# Designing an antibody Fv against Mycoplasma genitalium protein MG134

The target is the uncharacterized protein MG134: MSFKKIAEMMRQAERETKKKTLAFEQQAFEYNYKNGAIKITILGDLTLKSINIDPVLIDASDKVILEEMIIEATNEAVSDVKTKYDNLVEKTMPKVPGLF

The starting Fv, numbered sequentially along each chain: VH: EVQLQESGPSLVKPSQTLSLTCSVTGDSITRHGWSWIRKFPGNKLEYMGYILSRRYADYHPSLKSRISITRDTSKNQYYLQLNSVTTEDTATYYCASTSGDVWGAGTTVTVSS VL: DIVLTQSPATLSVTPGDSVSLSCRASQSVSRVLHWYQQKSHESPRLLIKYASTLMSGIPSRFSGSGSGTDFTLSINSVETEDFGMYFCQQKFDEPETFGGGTKLEIK

A model of the two together, with the target as the first chain:
Amino acid sequence: MSFKKIAEMMRQAERETKKKTLAFEQQAFEYNYKNGAIKITILGDLTLKSINIDPVLIDASDKVILEEMIIEATNEAVSDVKTKYDNLVEKTMPKVPGLF
Amino acid sequence: EVQLQESGPSLVKPSQTLSLTCSVTGDSITRHGWSWIRKFPGNKLEYMGYILSRRYADYHPSLKSRISITRDTSKNQYYLQLNSVTTEDTATYYCASTSGDVWGAGTTVTVSS
Amino acid sequence: DIVLTQSPATLSVTPGDSVSLSCRASQSVSRVLHWYQQKSHESPRLLIKYASTLMSGIPSRFSGSGSGTDFTLSINSVETEDFGMYFCQQKFDEPETFGGGTKLEIK
């Protein structure tokens, strides 16, 4: 395999990875926390699109627990999306014998 | 420092209702979510359910028909009620924060004739 | 229900050995996997949350790794106070479930 053909394979792989990561960044993911008590929609670029809170949880006396649940739900969603993104990049990056 | 202590009967007869209390000290029970977990003979742990607010509690599907978790903010306590017990409900019962940071010491309940 | 399978069931070691405990989930739990220690006559103690975050006051010889379905708790240079039961717990999907436990015992 010539060096020029290896270079062409690498450029095409980079274009494919960029195309897939850009598509992923616009993809929406939905997460349910505590059986739907809090529902989060987040994009692959980590933009939060919506938070839905079960109205039963909205009470001034429960402010602190509600705040902690929102933090926990958001952090779980962000962590999962980041893991999915990292897996996408890992699986689409080319493996070229002897070049690395 | 938050501390939890379970209390209630150590022996309950089949078909009766098991009632346990968790007393919370060191913080208000309105600041956290609270759960009940039990450990069967043989070291199997089961997450029974939790309470997040006066009106929001949820339970393990296998227990939903006979379990209730409630709280009393004036006493800083929350409660487990398990109806229609059988010998299979024999376990050590723990109260804990939903985060798992704080656990009670546990109370052993035997269901026997 | 998500089943957590812990292996080995029992692990016999000499103080100073380094060990790894496995927890495998029947389906992905993302990183929402926690590790507990329970010594004889004590309540469970949270060691690690979210697969790898060490709780305050837990010795640095404990570490956790993994995501999805395969998780590992590692103890670098086991000390005598480390013997006891270890449980994993998933809080990703309801009902929350625990593994069957690994008993860490002196050889």
């Amino acid at each position: 395999m010539s060096f020029k053909k290896i270079a062409e394979m690498m450029r095409q792989a980079e274009r494919e990875t960029k195309k897939k990561t850009l598509a992923f960044e616009q993809q929406a993911f939905e997460y349910n926390y505590k059986n739907g008590a809090i529902k989060i929609t987040i994009l692959g670029d980590l933009t939060l699109k919506s938070i839905n809170i079960d109205p039963v949880l909205i009470d001034a006396s429960d402010k602190v627990i509600l705040e902690e649940m929102i933090i926990e739900a958001t952090n779980e969603a962000v962590s999962d999306v980041k893991t999915k993104y990292d897996n996408l990049v890992e699986k689409t990056m080319p493996k070229v014998p002897g070049l690395f | 420092e938050v501390q939890l202590q379970e209390s209630g009967p150590s022996l309950v007869k089949p078909s009766q209702t098991l009632s346990l209390t968790c007393s919370v000290t060191g913080d208000s029970i309105t600041r956290h979510g609270w759960s009940w977990i039990r450990k069967f003979p043989g070291n199997k742990l089961e997450y029974m359910g939790y309470i997040l607010s006066r009106r929001y509690a949820d339970y393990h599907p296998s227990l939903k028909s006979r379990i209730s978790i409630t709280r009393d903010t004036s006493k800083n306590q929350y409660y487990l009620q398990l109806n229609s017990v059988t010998t299979e409900d024999t376990a050590t019962y723990y109260c804990a924060s939903t985060s798992g940071d704080v656990w009670g010491a546990g109370t052993t309940v035997t269901v026997s004739s | 229900d998500i089943v957590l399978t812990q292996s080995p069931a029992t692990l016999s070691v000499t103080p100073g050995d380094s060990v790894s405990l496995s927890c495998r989930a029947s389906q992905s739990v993302s990183r929402v996997l926690h590790w507990y220690q329970q010594k004889s006559h004590e309540s469970p103690r949270l060691l690690i949350k979210y697969a790898s975050t060490l709780m305050s006051g837990i010795p640095s010889r404990f570490s956790g790794s993994g995501s999805g379905t395969d998780f590992t708790l590692s103890i670098n240079s086991v000390e005598t106070e480390d013997f006891g039961m270890y449980f994993c717990q998933q809080k990703f999907d309801e009902p929350e479930t625990f593994g069957g436990g690994t008993k860490l015992e002196i050889k």

All structures and binding outcomes here are computed predictions, with no experiments behind them.

## Heavy-chain CDR-H2 and CDR-H1

Heavy-chain L52 packs against target K34, L57 and M69. Is L52Y likely to hurt the interaction?

Prediction: No, it should help greatly, and it is carried forward. Tyrosine keeps target K34 and M69 and trades L57 for I65. Its broad ring probably fills this largely nonpolar space better.

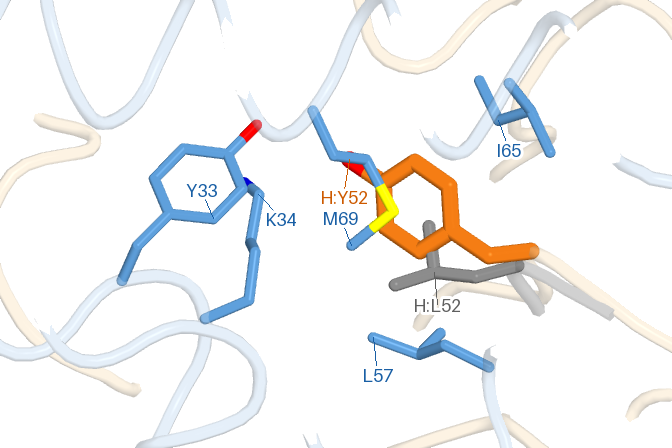
Heavy-chain L52Y with target K34, L57, I65 and M69, showing the old side chain in gray, the new in orange and the target in blue. These views use one predicted model apiece and draw its polar contacts as dashes; the discussion ignores those that don't recur across predictions.

Heavy-chain Y56 hydrogen-bonds to the backbone of target K34 and rests on A37, V56 and L57. Is Y56L likely to reinforce the interaction?

Prediction: No, it likely undermines it compared with the best design so far. Leucine touches target L57 and M69 but has no hydroxyl, so the lost hydrogen bond may be the cost.

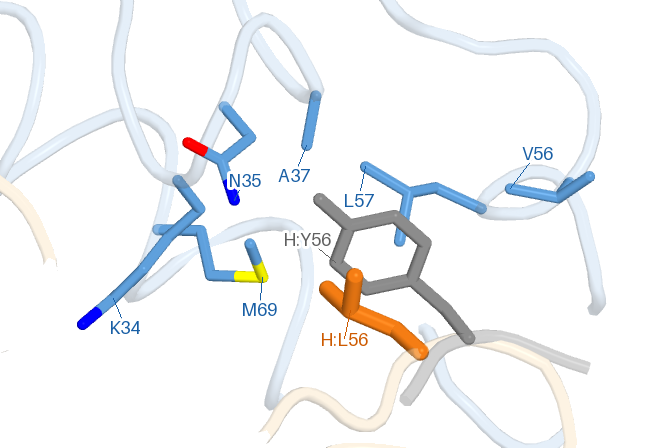
Heavy-chain Y56L with target K34, A37, V56, L57 and M69.

Heavy-chain G33, in CDR-H1, only grazes target I65. Should G33D go into an affinity-maturation round?

Prediction: No; it seems to undermine binding severely. The variant has no reliably modelled binding arrangement, so its contacts are unknown. A charge beside nonpolar target I65 may be poorly tolerated.

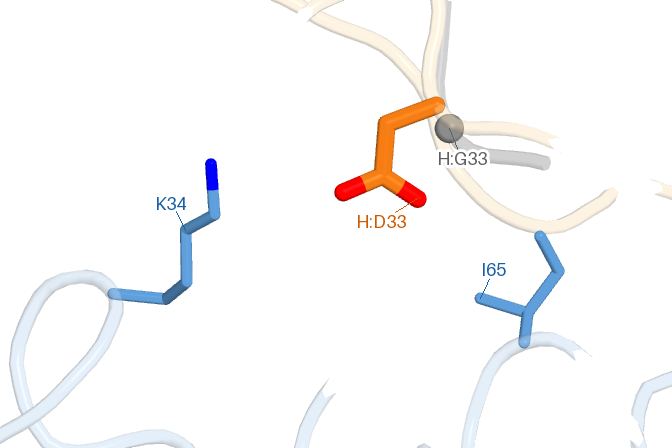
Heavy-chain G33D with target K34 and I65.

How does G33P, replacing that same heavy-chain glycine near target I65, affect binding strength?

Prediction: Computed binding strength decreases. Proline packs against target I65, and heavy-chain R55 gains a salt bridge to target D59, yet neither pays off. With both replacements faring worse, the loop may need glycine's small size or backbone freedom.

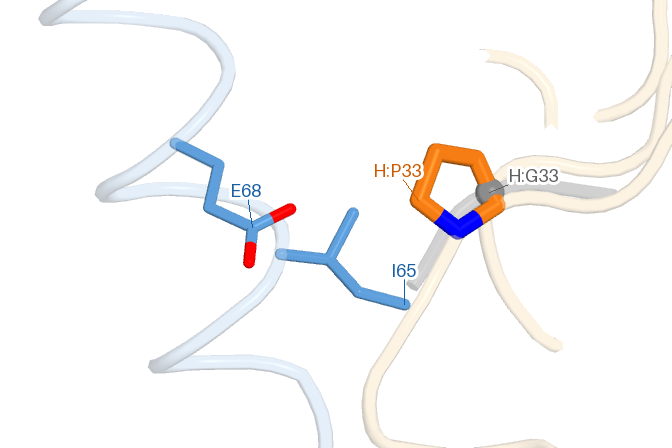
Heavy-chain G33P with target I65 and E68.

## The light chain at the target's acidic helix

Light-chain V32, in CDR-L1, lies against target E76. Would V32I hurt the interaction?

Prediction: Yes, it likely hurts it badly. Isoleucine still touches target E76, but light-chain Y50 loses its hydrogen bond to that residue. Meanwhile heavy-chain Y52 gains a hydrogen bond to target Y33, and light-chain K91 a salt bridge to target E72. The extra bulk may shift the fit, though these contacts hardly explain so large a drop.

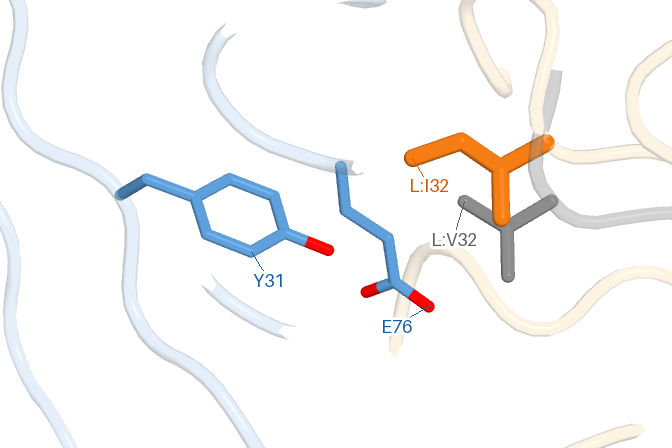
Light-chain V32I with target Y31 and E76.

Light-chain Y50, in CDR-L2, hydrogen-bonds to target E72 and E76 and also packs against E76. Is Y50G likely to strengthen the interaction?

Prediction: No, it is likely weakened. Glycine makes no lasting contact with the target. Tyrosine probably suits this helix because its ring supplies packing while its hydroxyl can donate a hydrogen bond to a carboxylate.

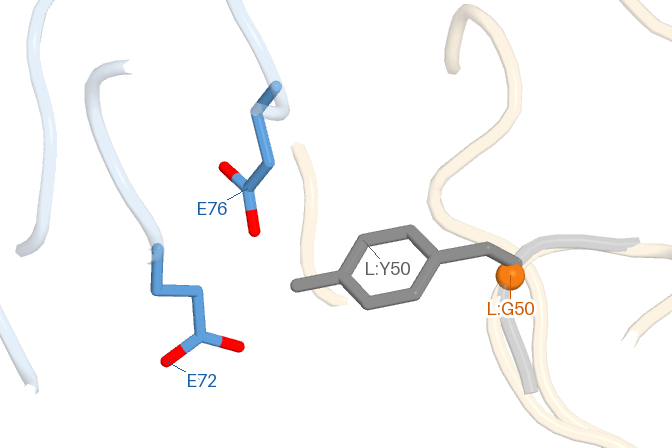
Light-chain Y50G with target E72 and E76.

## Around target K34 and N35

Heavy-chain Y50, in CDR-H2, leans on target K34. Does Y50M belong in an affinity-maturation round?

Prediction: No; it appears to weaken binding sharply. Methionine still meets target K34, but light-chain Y50 loses its hydrogen bond and packing with target E76. Light-chain S30 shifts its hydrogen bond to the backbone of target D80, light-chain F92 reaches D80, and light-chain K91 pairs with target E72. Such distant changes suggest that the rigid ring helps position the whole Fv.

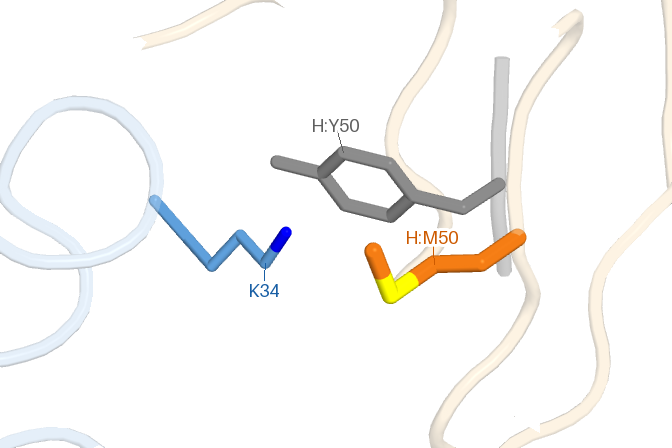
Heavy-chain Y50M with target K34.

Light-chain E94, in CDR-L3, sits against target N35. What does E94L do to binding strength?

Prediction: Modelled binding strength decreases. Leucine touches target K34 and N35, and heavy-chain R55 gains a salt bridge to target D59, but heavy-chain D58 loses its hydrogen bond to target N35. A nonpolar side chain probably suits this polar loop poorly.

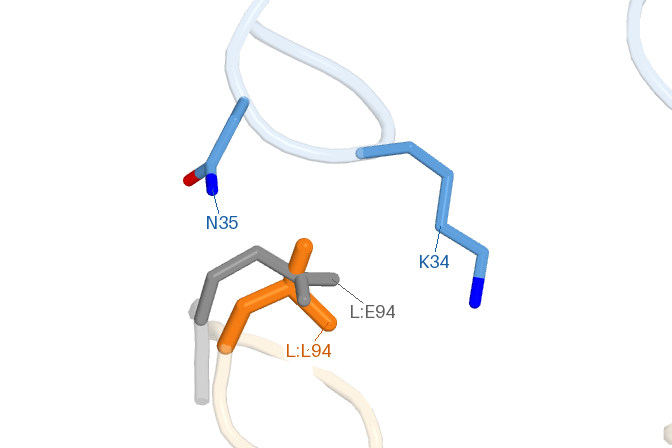
Light-chain E94L with target K34 and N35.

Could E94D, shortening that same light-chain glutamate beside target N35, hurt the interaction?

Prediction: No, it should help, and it joins heavy-chain L52Y in the best design so far. Aspartate touches target K34 and N35, as leucine does, but also hydrogen-bonds to the N35 backbone. Heavy-chain Y50 and Y56 gain hydrogen bonds to the backbones of target K34 and A37, respectively. The shorter acid seems to let the loop settle more snugly.

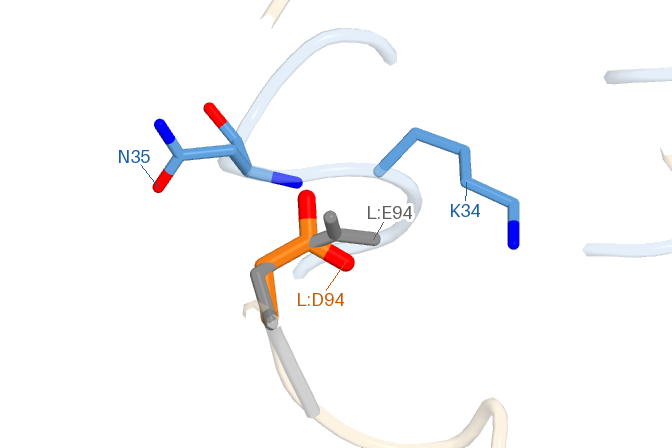
Light-chain E94D with target K34 and N35.

## Along CDR-H2

Heavy-chain R54 forms a salt bridge with target D59. Is R54K likely to reinforce the interaction?

Prediction: No, it likely leaves it about as is, so arginine stays. Lysine loses the bridge and only brushes target D62. A positive charge near these acids may be enough, or the bridge may simply contribute little.

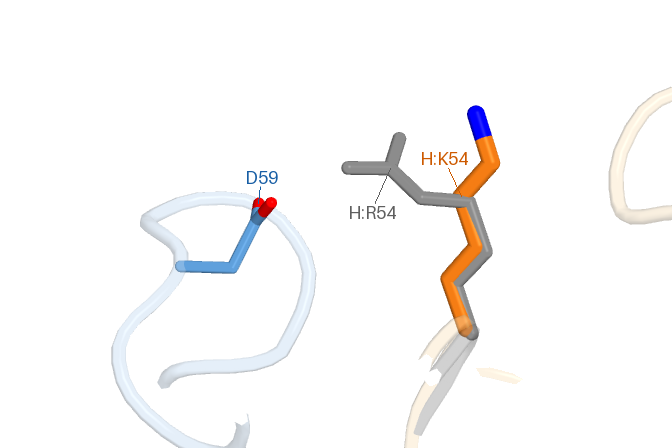
Heavy-chain R54K with target D59.

Heavy-chain D58 both touches and hydrogen-bonds to target N35. Should D58T be included in affinity maturation?

Prediction: No; it seems to damage binding heavily. Threonine scarcely reaches target N35. Heavy-chain Y50 also loses its hydrogen bond to the target K34 backbone, and light-chain D94 its packing on K34. The carboxylate probably anchors a network of contacts around this loop.

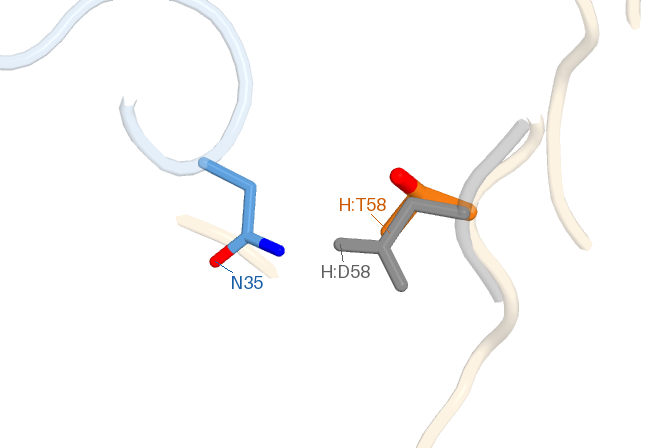
Heavy-chain D58T with target N35.

Heavy-chain R55 lies against target V56. What is the impact of R55H on binding strength?

Prediction: Computed binding strength is essentially unaffected, and the mutation is not kept. Histidine makes only a glancing contact with target V56, which suggests that this packing matters little.

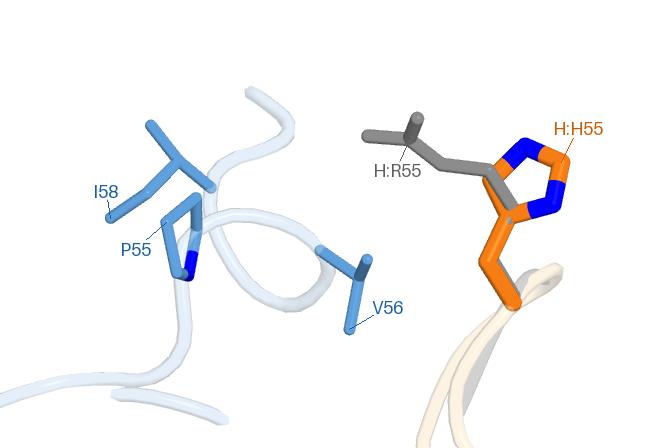
Heavy-chain R55H with target P55, V56 and I58.

Heavy-chain Y52 spans target K34, I65 and M69. Is Y52R likely to harm the interaction?

Prediction: Yes, it likely harms it severely. Arginine keeps target M69 and forms a salt bridge with E72, but loses I65 and brings a positive charge near K34. Heavy-chain Y56 gains contact with target M69, yet three hydrogen bonds disappear: heavy-chain Y50 to target K34, heavy-chain Y56 to target A37, and light-chain Y50 to target E72. Repulsion and disturbed neighbours probably outweigh the new bridge.

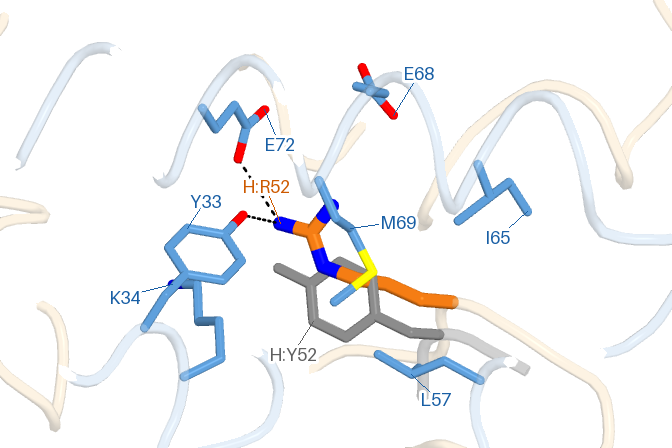
Heavy-chain Y52R with target K34, I65, M69 and E72.

Is the interaction likely to be reinforced by Y52V, at the same heavy-chain tyrosine over target K34, I65 and M69?

Prediction: No, it is likely much weakened. Valine retains target I65 and M69 but falls short of K34. Together with leucine and arginine, this suggests that the site prefers a large, uncharged side chain covering all three.

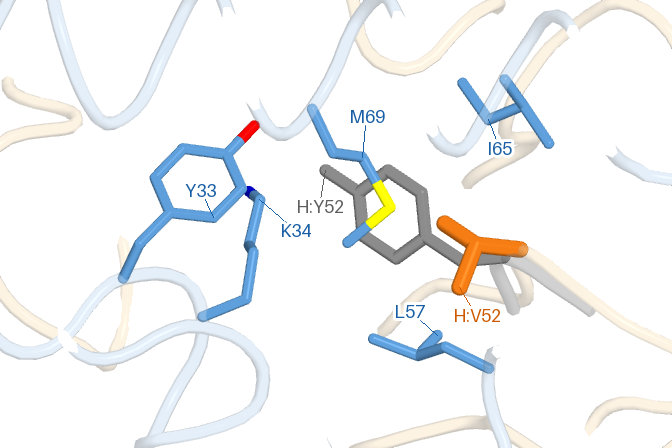
Heavy-chain Y52V with target K34, I65 and M69.

Heavy-chain S53 rests against target D62. Should S53G go into an affinity-maturation round?

Prediction: Yes; it seems to boost binding, and it is kept. Glycine only skims target D62 and I65, and heavy-chain Y56 loses contact with target V56, but the backbone of heavy-chain R54 now hydrogen-bonds to target D62. Removing the side chain may give the loop room or flexibility to make that bond.

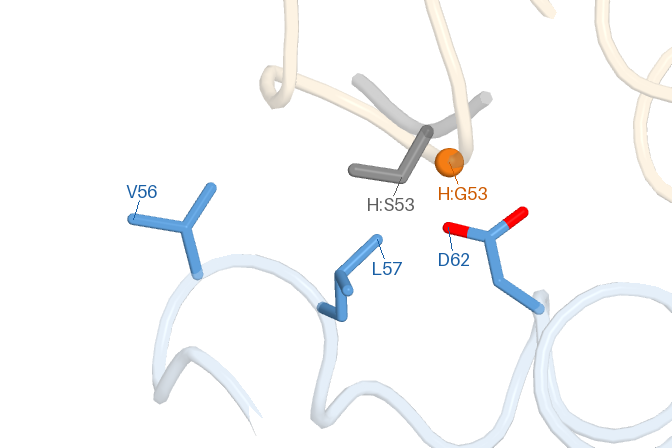
Heavy-chain S53G with target V56, L57 and D62.

## What MG134 wants from a binder

The best design overall carries heavy-chain L52Y and S53G and light-chain E94D. It is predicted to bind far better than the start, with a confidently modelled interface.

Its sequence: VH: EVQLQESGPSLVKPSQTLSLTCSVTGDSITRHGWSWIRKFPGNKLEYMGYIYGRRYADYHPSLKSRISITRDTSKNQYYLQLNSVTTEDTATYYCASTSGDVWGAGTTVTVSS VL: DIVLTQSPATLSVTPGDSVSLSCRASQSVSRVLHWYQQKSHESPRLLIKYASTLMSGIPSRFSGSGSGTDFTLSINSVETEDFGMYFCQQKFDDPETFGGGTKLEIK

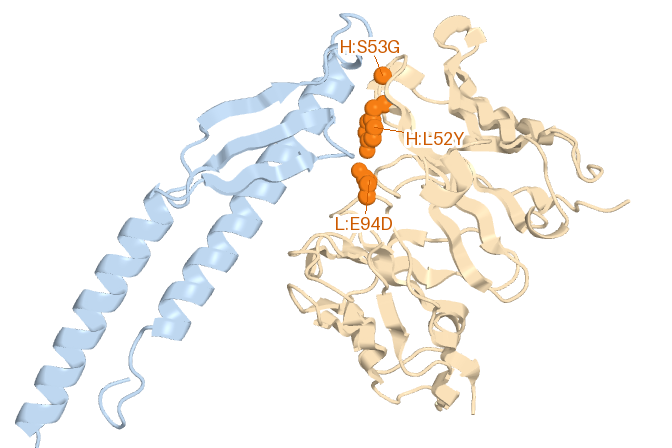
The final complex, with the target in pale blue, the binder in pale orange and the side chains that differ from the start as orange spheres.

The predictions favor surrounding the target's K34–N35 loop with aromatic rings and short acids. Heavy-chain Y52 covers target K34, I65 and M69, while heavy-chain Y50 and Y56 hydrogen-bond to the loop's backbone. Heavy-chain D58 and light-chain D94 engage target N35. On the acidic helix, light-chain Y50 holds target E72 and E76, with valine preferred to isoleucine at light-chain 32. Glycine is favored at heavy-chain 33 and 53, while heavy-chain 54 and 55 tolerate the substitutions tried.

Salt bridges from light-chain E96 to target K34 and from heavy-chain R71 to target D62 are also modelled, but no variant tests them.

The predictions argue against replacing these tyrosines with nonaromatic residues, adding positive charge beside target K34, or putting uncharged residues in place of the acids around target N35. A new salt bridge or packing contact is no assurance of a better design, especially when existing hydrogen bonds are lost.